Our starting design is a nanobody of 123 residues, set against a DUF2845 domain-containing protein from Pseudomonas.

Here is the target: MRCSRGIASEGDTRQEVIDKCGEPVNKEIWEPGVRNQNTKTPKKGAAHVEFWTYGPDGGVYRKLRFIDDRLVQVEIIWK

And here is the nanobody: QVQLQESGGGLVQAGGSLRLSCAASGRTGGLIKMGWFRQAPGKEREFVTAIDVKTGSTNYADSVKGRFTISRDNAKNTAYLQMNSLKPEDTAVYYCAGKSRSPYSPGTEEEYWGQGTQVTVSS

Structure prediction before any mutation:
Amino acid sequence: MRCSRGIASEGDTRQEVIDKCGEPVNKEIWEPGVRNQNTKTPKKGAAHVEFWTYGPDGGVYRKLRFIDDRLVQVEIIWK
Amino acid sequence: QVQLQESGGGLVQAGGSLRLSCAASGRTGGLIKMGWFRQAPGKEREFVTAIDVKTGSTNYADSVKGRFTISRDNAKNTAYLQMNSLKPEDTAVYYCAGKSRSPYSPGTEEEYWGQGTQVTVSS
Repeated sequence: MRCSRGIASEGDTRQEVIDKCGEPVNKEIWEPGVRNQNTKTPKKGAAHVEFWTYGPDGGVYRKLRFIDDRLVQVEIIWK
Repeated sequence: QVQLQESGGGLVQAGGSLRLSCAASGRTGGLIKMGWFRQAPGKEREFVTAIDVKTGSTNYADSVKGRFTISRDNAKNTAYLQMNSLKPEDTAVYYCAGKSRSPYSPGTEEEYWGQGTQVTVSS
């Protein structure tokens, strides 16, 4: 993803994307699954997942998926 | 990696029709969608319509539904925009757009744009 201060690429951390592209307009944070709601004990092997939305920029949004602080997907959304 | 070339823009009277073409060349095997955006003076570029390369499924902005039709010639890698019942508010630069999978990062999508073609609708 081309940004004002660089290209956000697969493997970038959330902070590297912030440094290159600034803050997203929306973040959706998926906490690791829990075994017990009262103790908030995470399931073993559960990933930390975040979805960040950038835009609109000329009628286009970009949705980024981070797994364990690494950018793994950039989807282009027309609408 | 994908080049988009538009044609068919021009001056037309209100109520008239115009057909735009967009030819895709280069590394087109990863194309997911082709579409059209437009930008009027002093406004942000807006989505007009798109077609899914694989399924042929179409989507339209509300402002153009029933008047505009997108189609694609699979053999020529060319998308067409038929514009009917044109209004002065349709005056804009029309951009062909392509969306593809990245050849270097398959989870990442890339977008491509034509240079734009002027459509002017006089009253």

Every structure and effect on binding here is a prediction model's presumably reasonable guess, and none is measured. Residues are numbered sequentially along each chain, rather than by an antibody scheme.

The nanobody sits with both framework and loops against the target. Its K33, F37, F47, A50, A97 and K99 gather around the target's W78, while framework R45 meets target G58 and G59, and framework W113 rests on target V60. The CDR3 loop runs along the target strand from V74 to I76. Each round mutates the best design so far, which we call the reference.

We begin with G35Y/A97I. In CDR1, G35 only grazes target W78, while A97 in CDR3 lies against it. The pair is predicted to impair binding severely, and we keep the starting design. The model finds no convincing placement for the variant. Two small residues have grown beside a bulky tryptophan, so crowding is plausible, though we cannot assign it to either one.

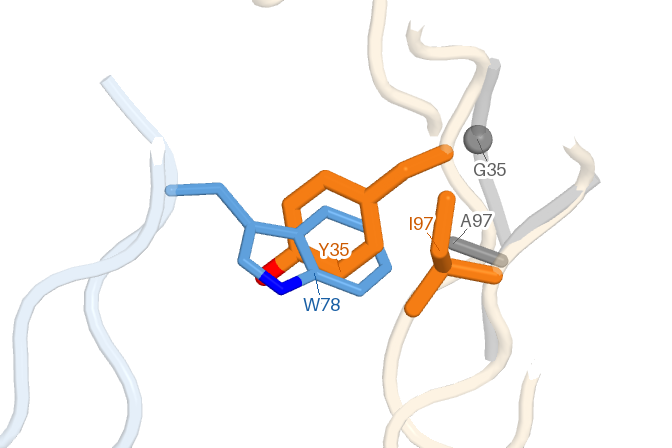
G35Y/A97I laid onto the reference pose, with old side chains in gray, new ones in orange and target W78 in blue. Each close-up shows one of several predicted models, with close polar atoms joined by dashes; the text counts only contacts that most of the models share.

Round two is Y104E/E111I, both in CDR3. Y104 has no lasting contact, whereas E111 forms a salt bridge with target R62 and touches target I76. By the model, this variant is far more likely to bind, and it becomes the reference. I111 gives up the salt bridge and lies against target I76 and W78, and binder G107 gains a backbone hydrogen bond to target E10. E104 finds no steady partner. Covering nonpolar surface with isoleucine is the likeliest explanation, although the mutations are not separated here.

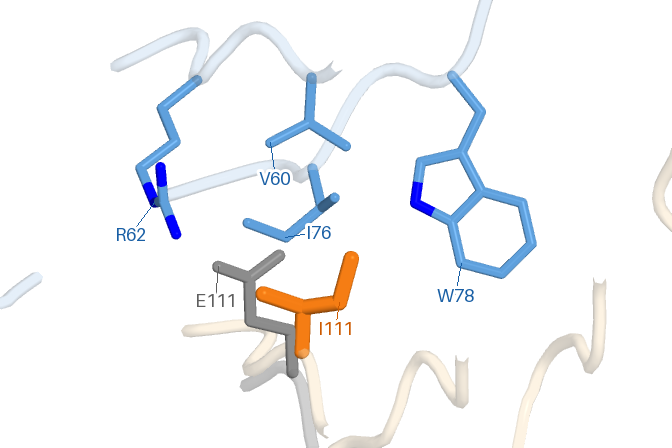
E111I among target V60, R62, I76 and W78.

Next comes E109M/I111G. Binder E109 hydrogen-bonds to the target backbone at V74 and I76 and leans on E75 and I76; I111 covers target I76 and W78. Predicted binding weakens sharply, so we keep neither change. No reliable pose emerges. Glycine removes a nonpolar side chain and may loosen the loop, but methionine could also contribute.

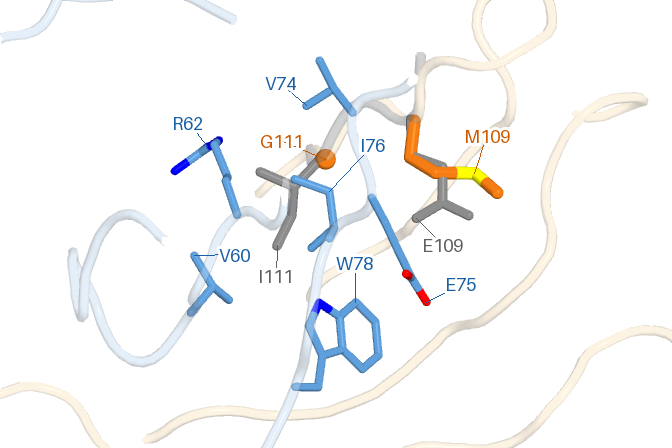
E109M/I111G laid onto the reference pose, near target V74, E75, I76 and W78.

In round four, M34I/E109I changes the same strand-binding glutamate along with CDR1's M34, which hardly reaches target W78. The model rates this design much less likely to bind. It cannot place the nanobody with confidence, so there are no contacts to explain the result or apportion it.

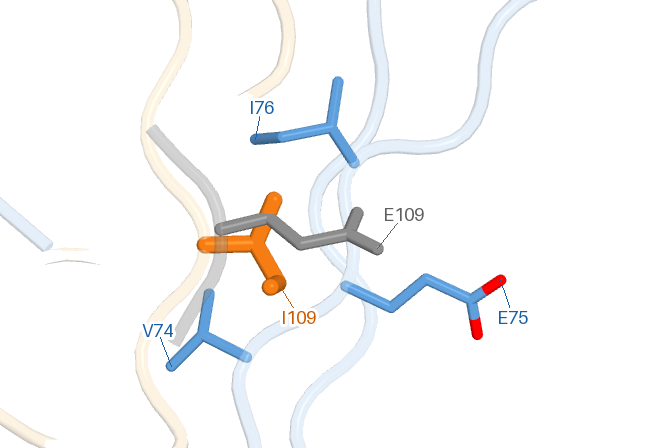
E109I beside target V74, E75 and I76.

Now take A50I/S105R. A50, in CDR2, touches target W78, and S105, in CDR3, hydrogen-bonds to target E10. Together the mutations are predicted to weaken binding greatly. The nanobody shifts, with I50 still on W78 and R105 only brushing target S9 and E10. The larger residue at 50 may displace it, or arginine may fit poorly where serine made its bond.

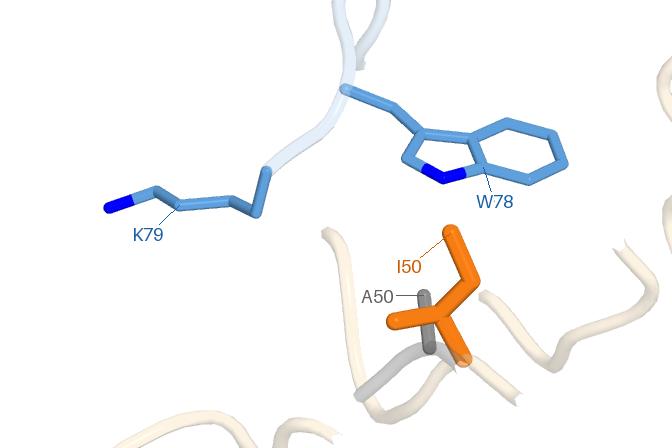
A50I with target W78 and K79.

Round six, K33V/G35K, stays within CDR1, where K33 rests on target W78 and G35 just skims it. Binding is predicted to suffer badly, and the reference stands. The variant has no dependable pose. Perhaps lysine at 35 brings bulk and charge where neither fits, though the valine clouds that reading.

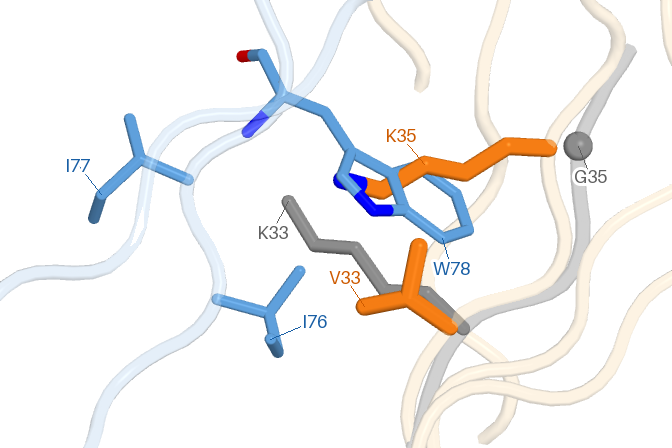
K33V/G35K laid onto the reference pose, beside target I76, I77 and W78.

Then we have G35D alone, replacing that glycine at the edge of target W78. This nanobody is far less likely to bind, by the model, which again settles on no clear complex. Here the loss belongs to position 35. Taken with the tyrosine and lysine variants, it suggests that the space glycine leaves matters more than the sign of any charge.

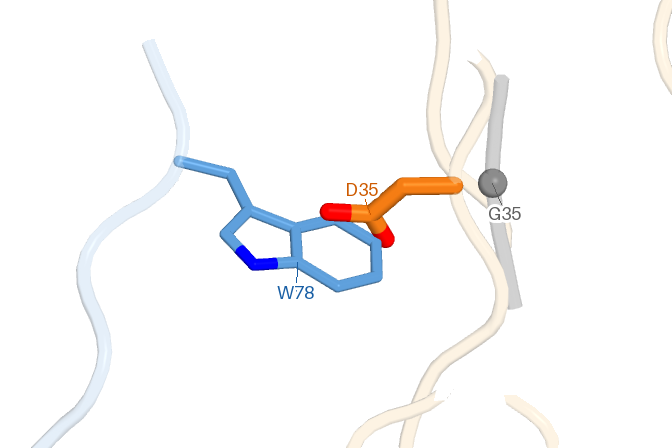
G35D laid onto the reference pose, next to target W78.

Round eight is E109Y, at the glutamate lying along target V74, E75 and I76. The mutation is predicted to impair binding heavily, and no trustworthy pose remains. Tyrosine offers the same backbone groups as glutamate, so we can infer that the side chain matters too, perhaps because glutamate's flexibility and polarity help seat the loop on the strand.

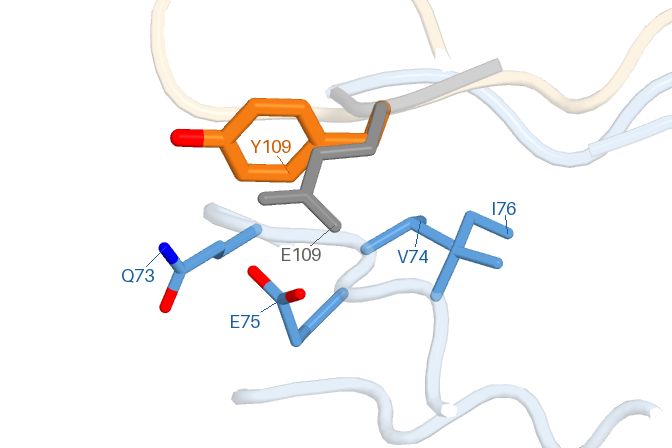
E109Y along target Q73, V74, E75 and I76.

With K99H/T108S we change two CDR3 residues. K99 lies against target I76 and W78 and hydrogen-bonds to the I76 backbone, while T108 touches target V74. The prediction is much weaker binding. H99 keeps the packing but loses the hydrogen bond. S108 bonds to the target V74 backbone, yet binder G107 loses its bonds to target E10 and V74, and binder R45 its backbone bond to target G59. Histidine may lack lysine's reach, though serine could also unsettle the loop.

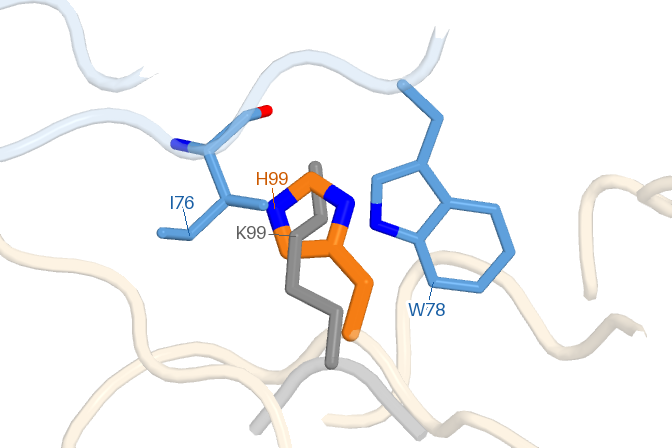
K99H against target I76 and W78.

Round ten brings G107D/T108V. The G107 backbone bonds to target E10 and V74, and T108 sits against that same valine. Predicted binding is essentially unchanged, so the reference stays. Both new residues keep their contact with V74, and D107 adds one with target Q73. However, its negative charge lies near target E10, and binder R45 loses its backbone bond to target G59. Gains and losses may cancel.

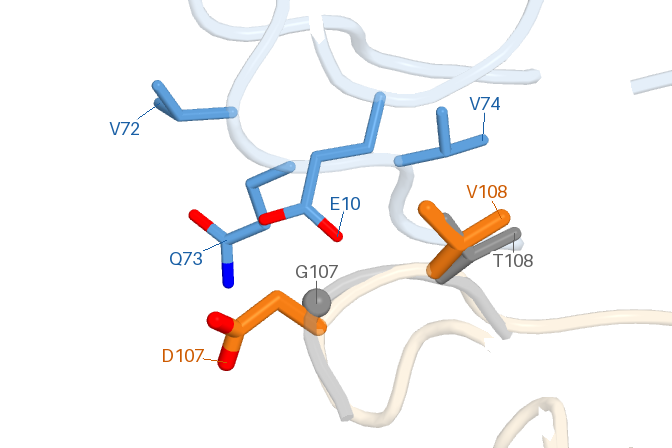
G107D/T108V with target E10, V72, Q73 and V74.

What about I111T, at the isoleucine covering target I76 and W78? The model makes binding far less likely. T111 touches W78 and hydrogen-bonds to it, but leaves I76, and the pose moves. Binder K33 picks up target K79, binder F37 trades target G59 for I76, and binder R45 lets go of target G58. A small polar residue seems a poor substitute on this nonpolar patch, even with a new hydrogen bond.

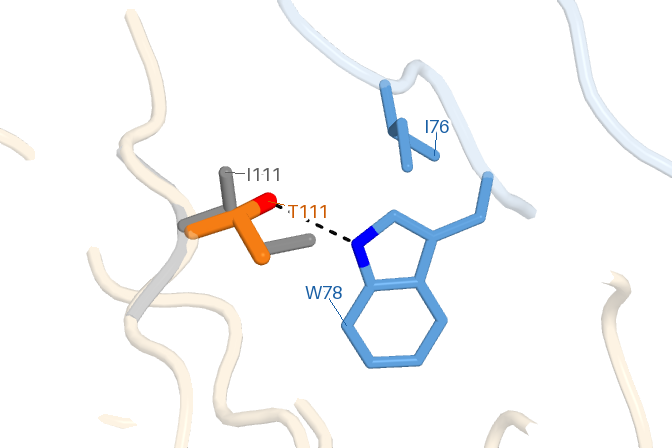
I111T near target I76 and W78, with the old binder laid onto the new pose.

Round twelve is T108I, at the threonine resting on target V74. It is predicted to improve binding, and we carry it forward in a new reference. I108 keeps V74 and also reaches target E10, L71 and Q73. Binder E110 gains a hydrogen bond to the target M1 backbone, while binder G107 loses its bond to E10. Isoleucine probably fills space that the shorter threonine, serine and valine leave open.

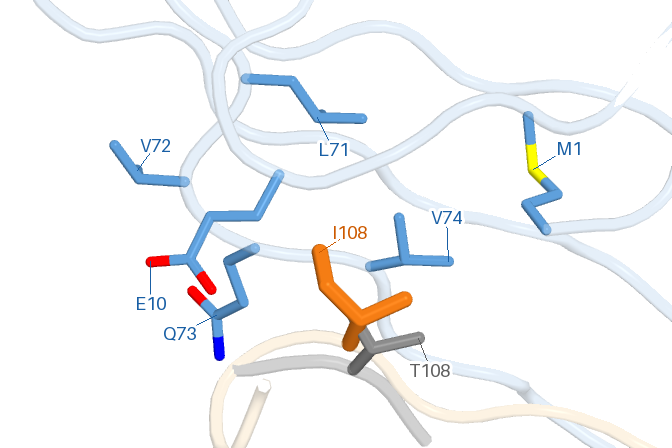
T108I among target E10, L71, Q73 and V74.

On that background comes G107Y/Y112F. G107 pairs backbone to backbone with target V74, and Y112, also in CDR3, has no regular partner. The model sees little difference in binding, and we adopt neither mutation. Y107 preserves the backbone bond, and F112 makes no stable contact. Binder S105 regains its bond to target E10, while binder I108 loses target L71 and binder E110 its bond to target M1. Position 107 appears to work mainly through its backbone, which would explain its tolerance of aspartate and tyrosine.

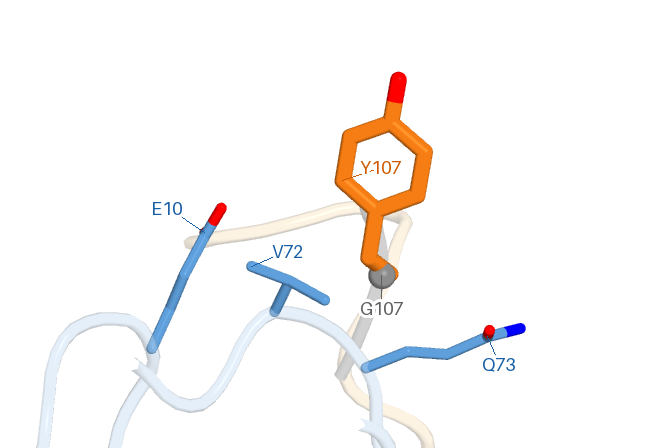
G107Y near target E10, V72 and Q73.

Round fourteen, G35L/Y112E, replaces the glycine bordering target W78 and a tyrosine with no steady contact. The pair is predicted to weaken binding drastically, and the model cannot seat the variant convincingly. Crowding at 35 would match the earlier rounds, although an effect of the new charge at 112 remains possible.

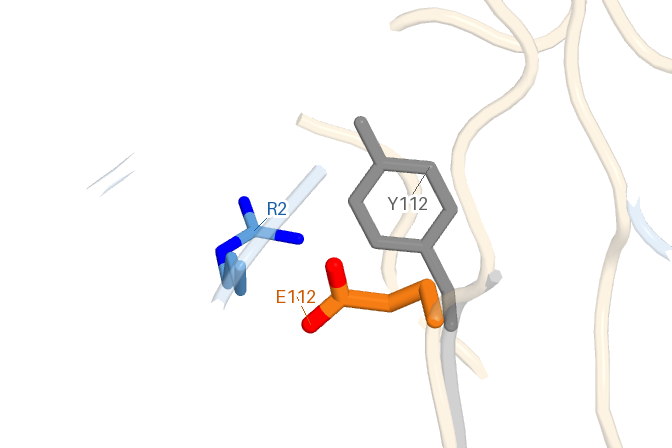
Y112E laid onto the reference pose, with target R2.

We move to G35E/I111L. G35 makes only glancing contact with target W78, and I111 now lies across target V60, I76 and W78. Binding becomes much less likely, by the model, with no reliable pose to inspect. Since aspartate alone is damaging at 35, glutamate is a natural suspect, and we cannot tell whether leucine would serve at 111.

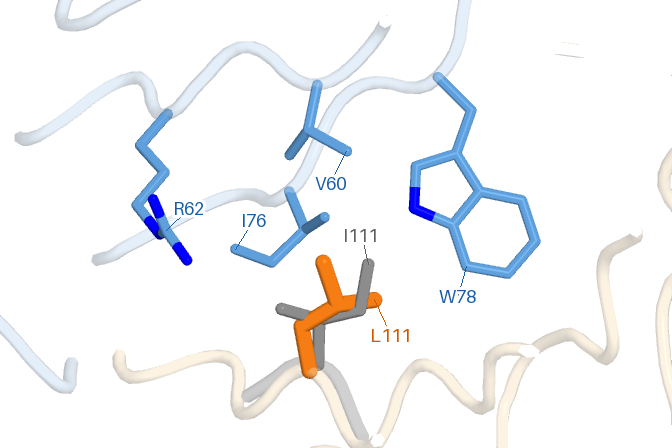
I111L laid onto the reference pose, among target V60, R62, I76 and W78.

Round sixteen is E104D/E109S. E104 lightly brushes target E10, and E109 follows the target strand from V74 to I76. These mutations are predicted to impair binding, and the reference holds. S109 retains the backbone bond to V74 but loses the packing on E75 and I76 and the bond to I76. D104 has no steady contact, while binder S105 bonds to target E10. Serine may be too short to do glutamate's work, although D104 could share the cost.

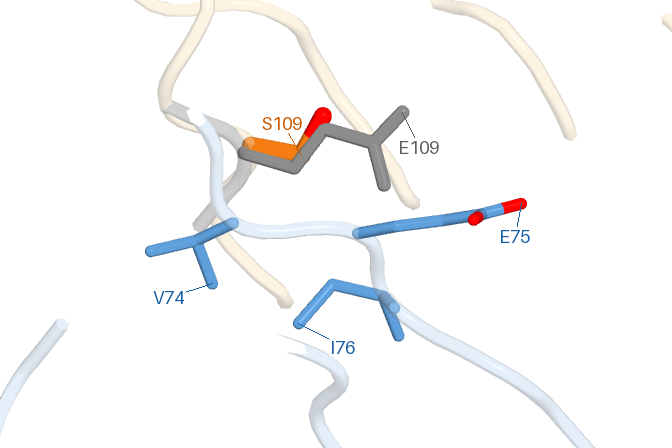
E109S beside target V74, E75 and I76.

Now consider K33E/S105G. K33 leans on target W78, and S105 scarcely meets target E10 in this reference. The combination is predicted to strengthen binding and becomes our reference. The mutated positions keep much the same contacts, but binder E104 now settles on target I7 and S9 and pairs its backbone with that of E10. Binder E110 loses its bond to target M1. Glycine may let the loop bend closer, though we cannot separate that from the charge reversal at 33.

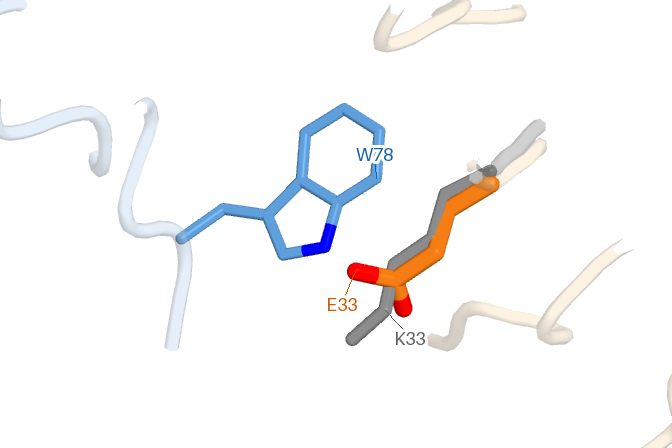
K33E against target W78.

Round eighteen is E110L. In the reference, this CDR3 glutamate lies against target R2 and forms salt bridges with target R2 and R62. Replacing it is predicted to impair binding severely, so E110 stays. L110 merely grazes target I76, and binder E104 loses its hold on target I7, S9 and E10. Leucine cannot pair with the arginines, and that pairing probably steadies the wider loop.

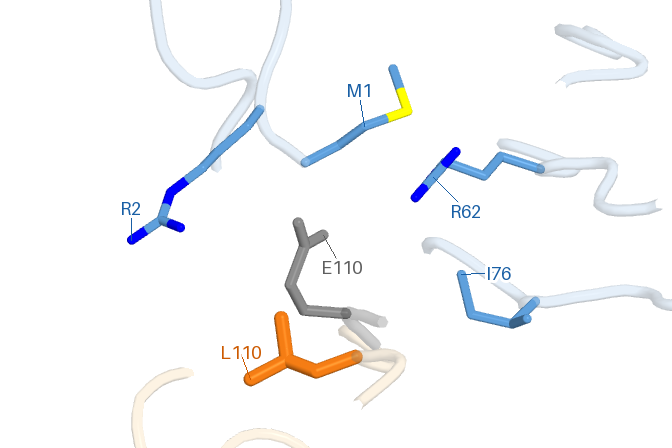
E110L with target M1, R2, R62 and I76.

The best design overall is therefore the one from round seventeen, carrying K33E/Y104E/S105G/T108I/E111I. The model is confident of its interface and finds it far more likely to bind than the starting nanobody.

Here is its sequence: QVQLQESGGGLVQAGGSLRLSCAASGRTGGLIEMGWFRQAPGKEREFVTAIDVKTGSTNYADSVKGRFTISRDNAKNTAYLQMNSLKPEDTAVYYCAGKSRSPEGPGIEEIYWGQGTQVTVSS

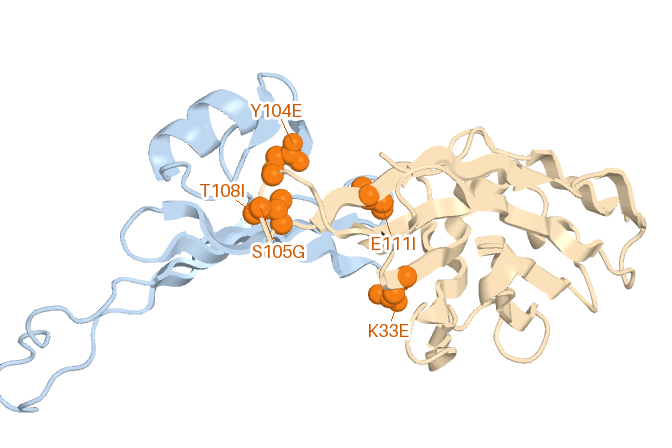
The whole final complex, with the target in pale blue, the binder in pale orange and the side chains that differ from the start as orange spheres.

So what does this target want? The predictions favor a snug enclosure for its W78, built from the binder's aromatic F37 and F47, small A50 and A97, and long side chains at 33 and 99, with K99 also bonding to the target I76 backbone. They favor glycine at binder position 35, where every variant with a side chain fares far worse. Binder R45 holds the target loop at D57 and G58, and binder W113 covers target V60, though these framework contacts, like F37 and F47, go untested.

Along CDR3, the predictions favor isoleucine at 108, against target L71, Q73 and V74, and at 111, over target V60, I76 and W78. Between them they favor two glutamates, E109 along the target strand and E110 facing target R2 and R62. The binder backbone at 107 and 109 pairs with target V74, and binder E104, with glycine beside it, reaches target I7, S9 and E10.

What the predictions discourage is added bulk at the small positions around target W78, a polar residue at binder 111, and the loss of either glutamate at binder 109 or 110. They favor nonpolar side chains where the target is nonpolar, and negative charge where it presents its pair of arginines, even when those positions are next-door neighbors on the loop.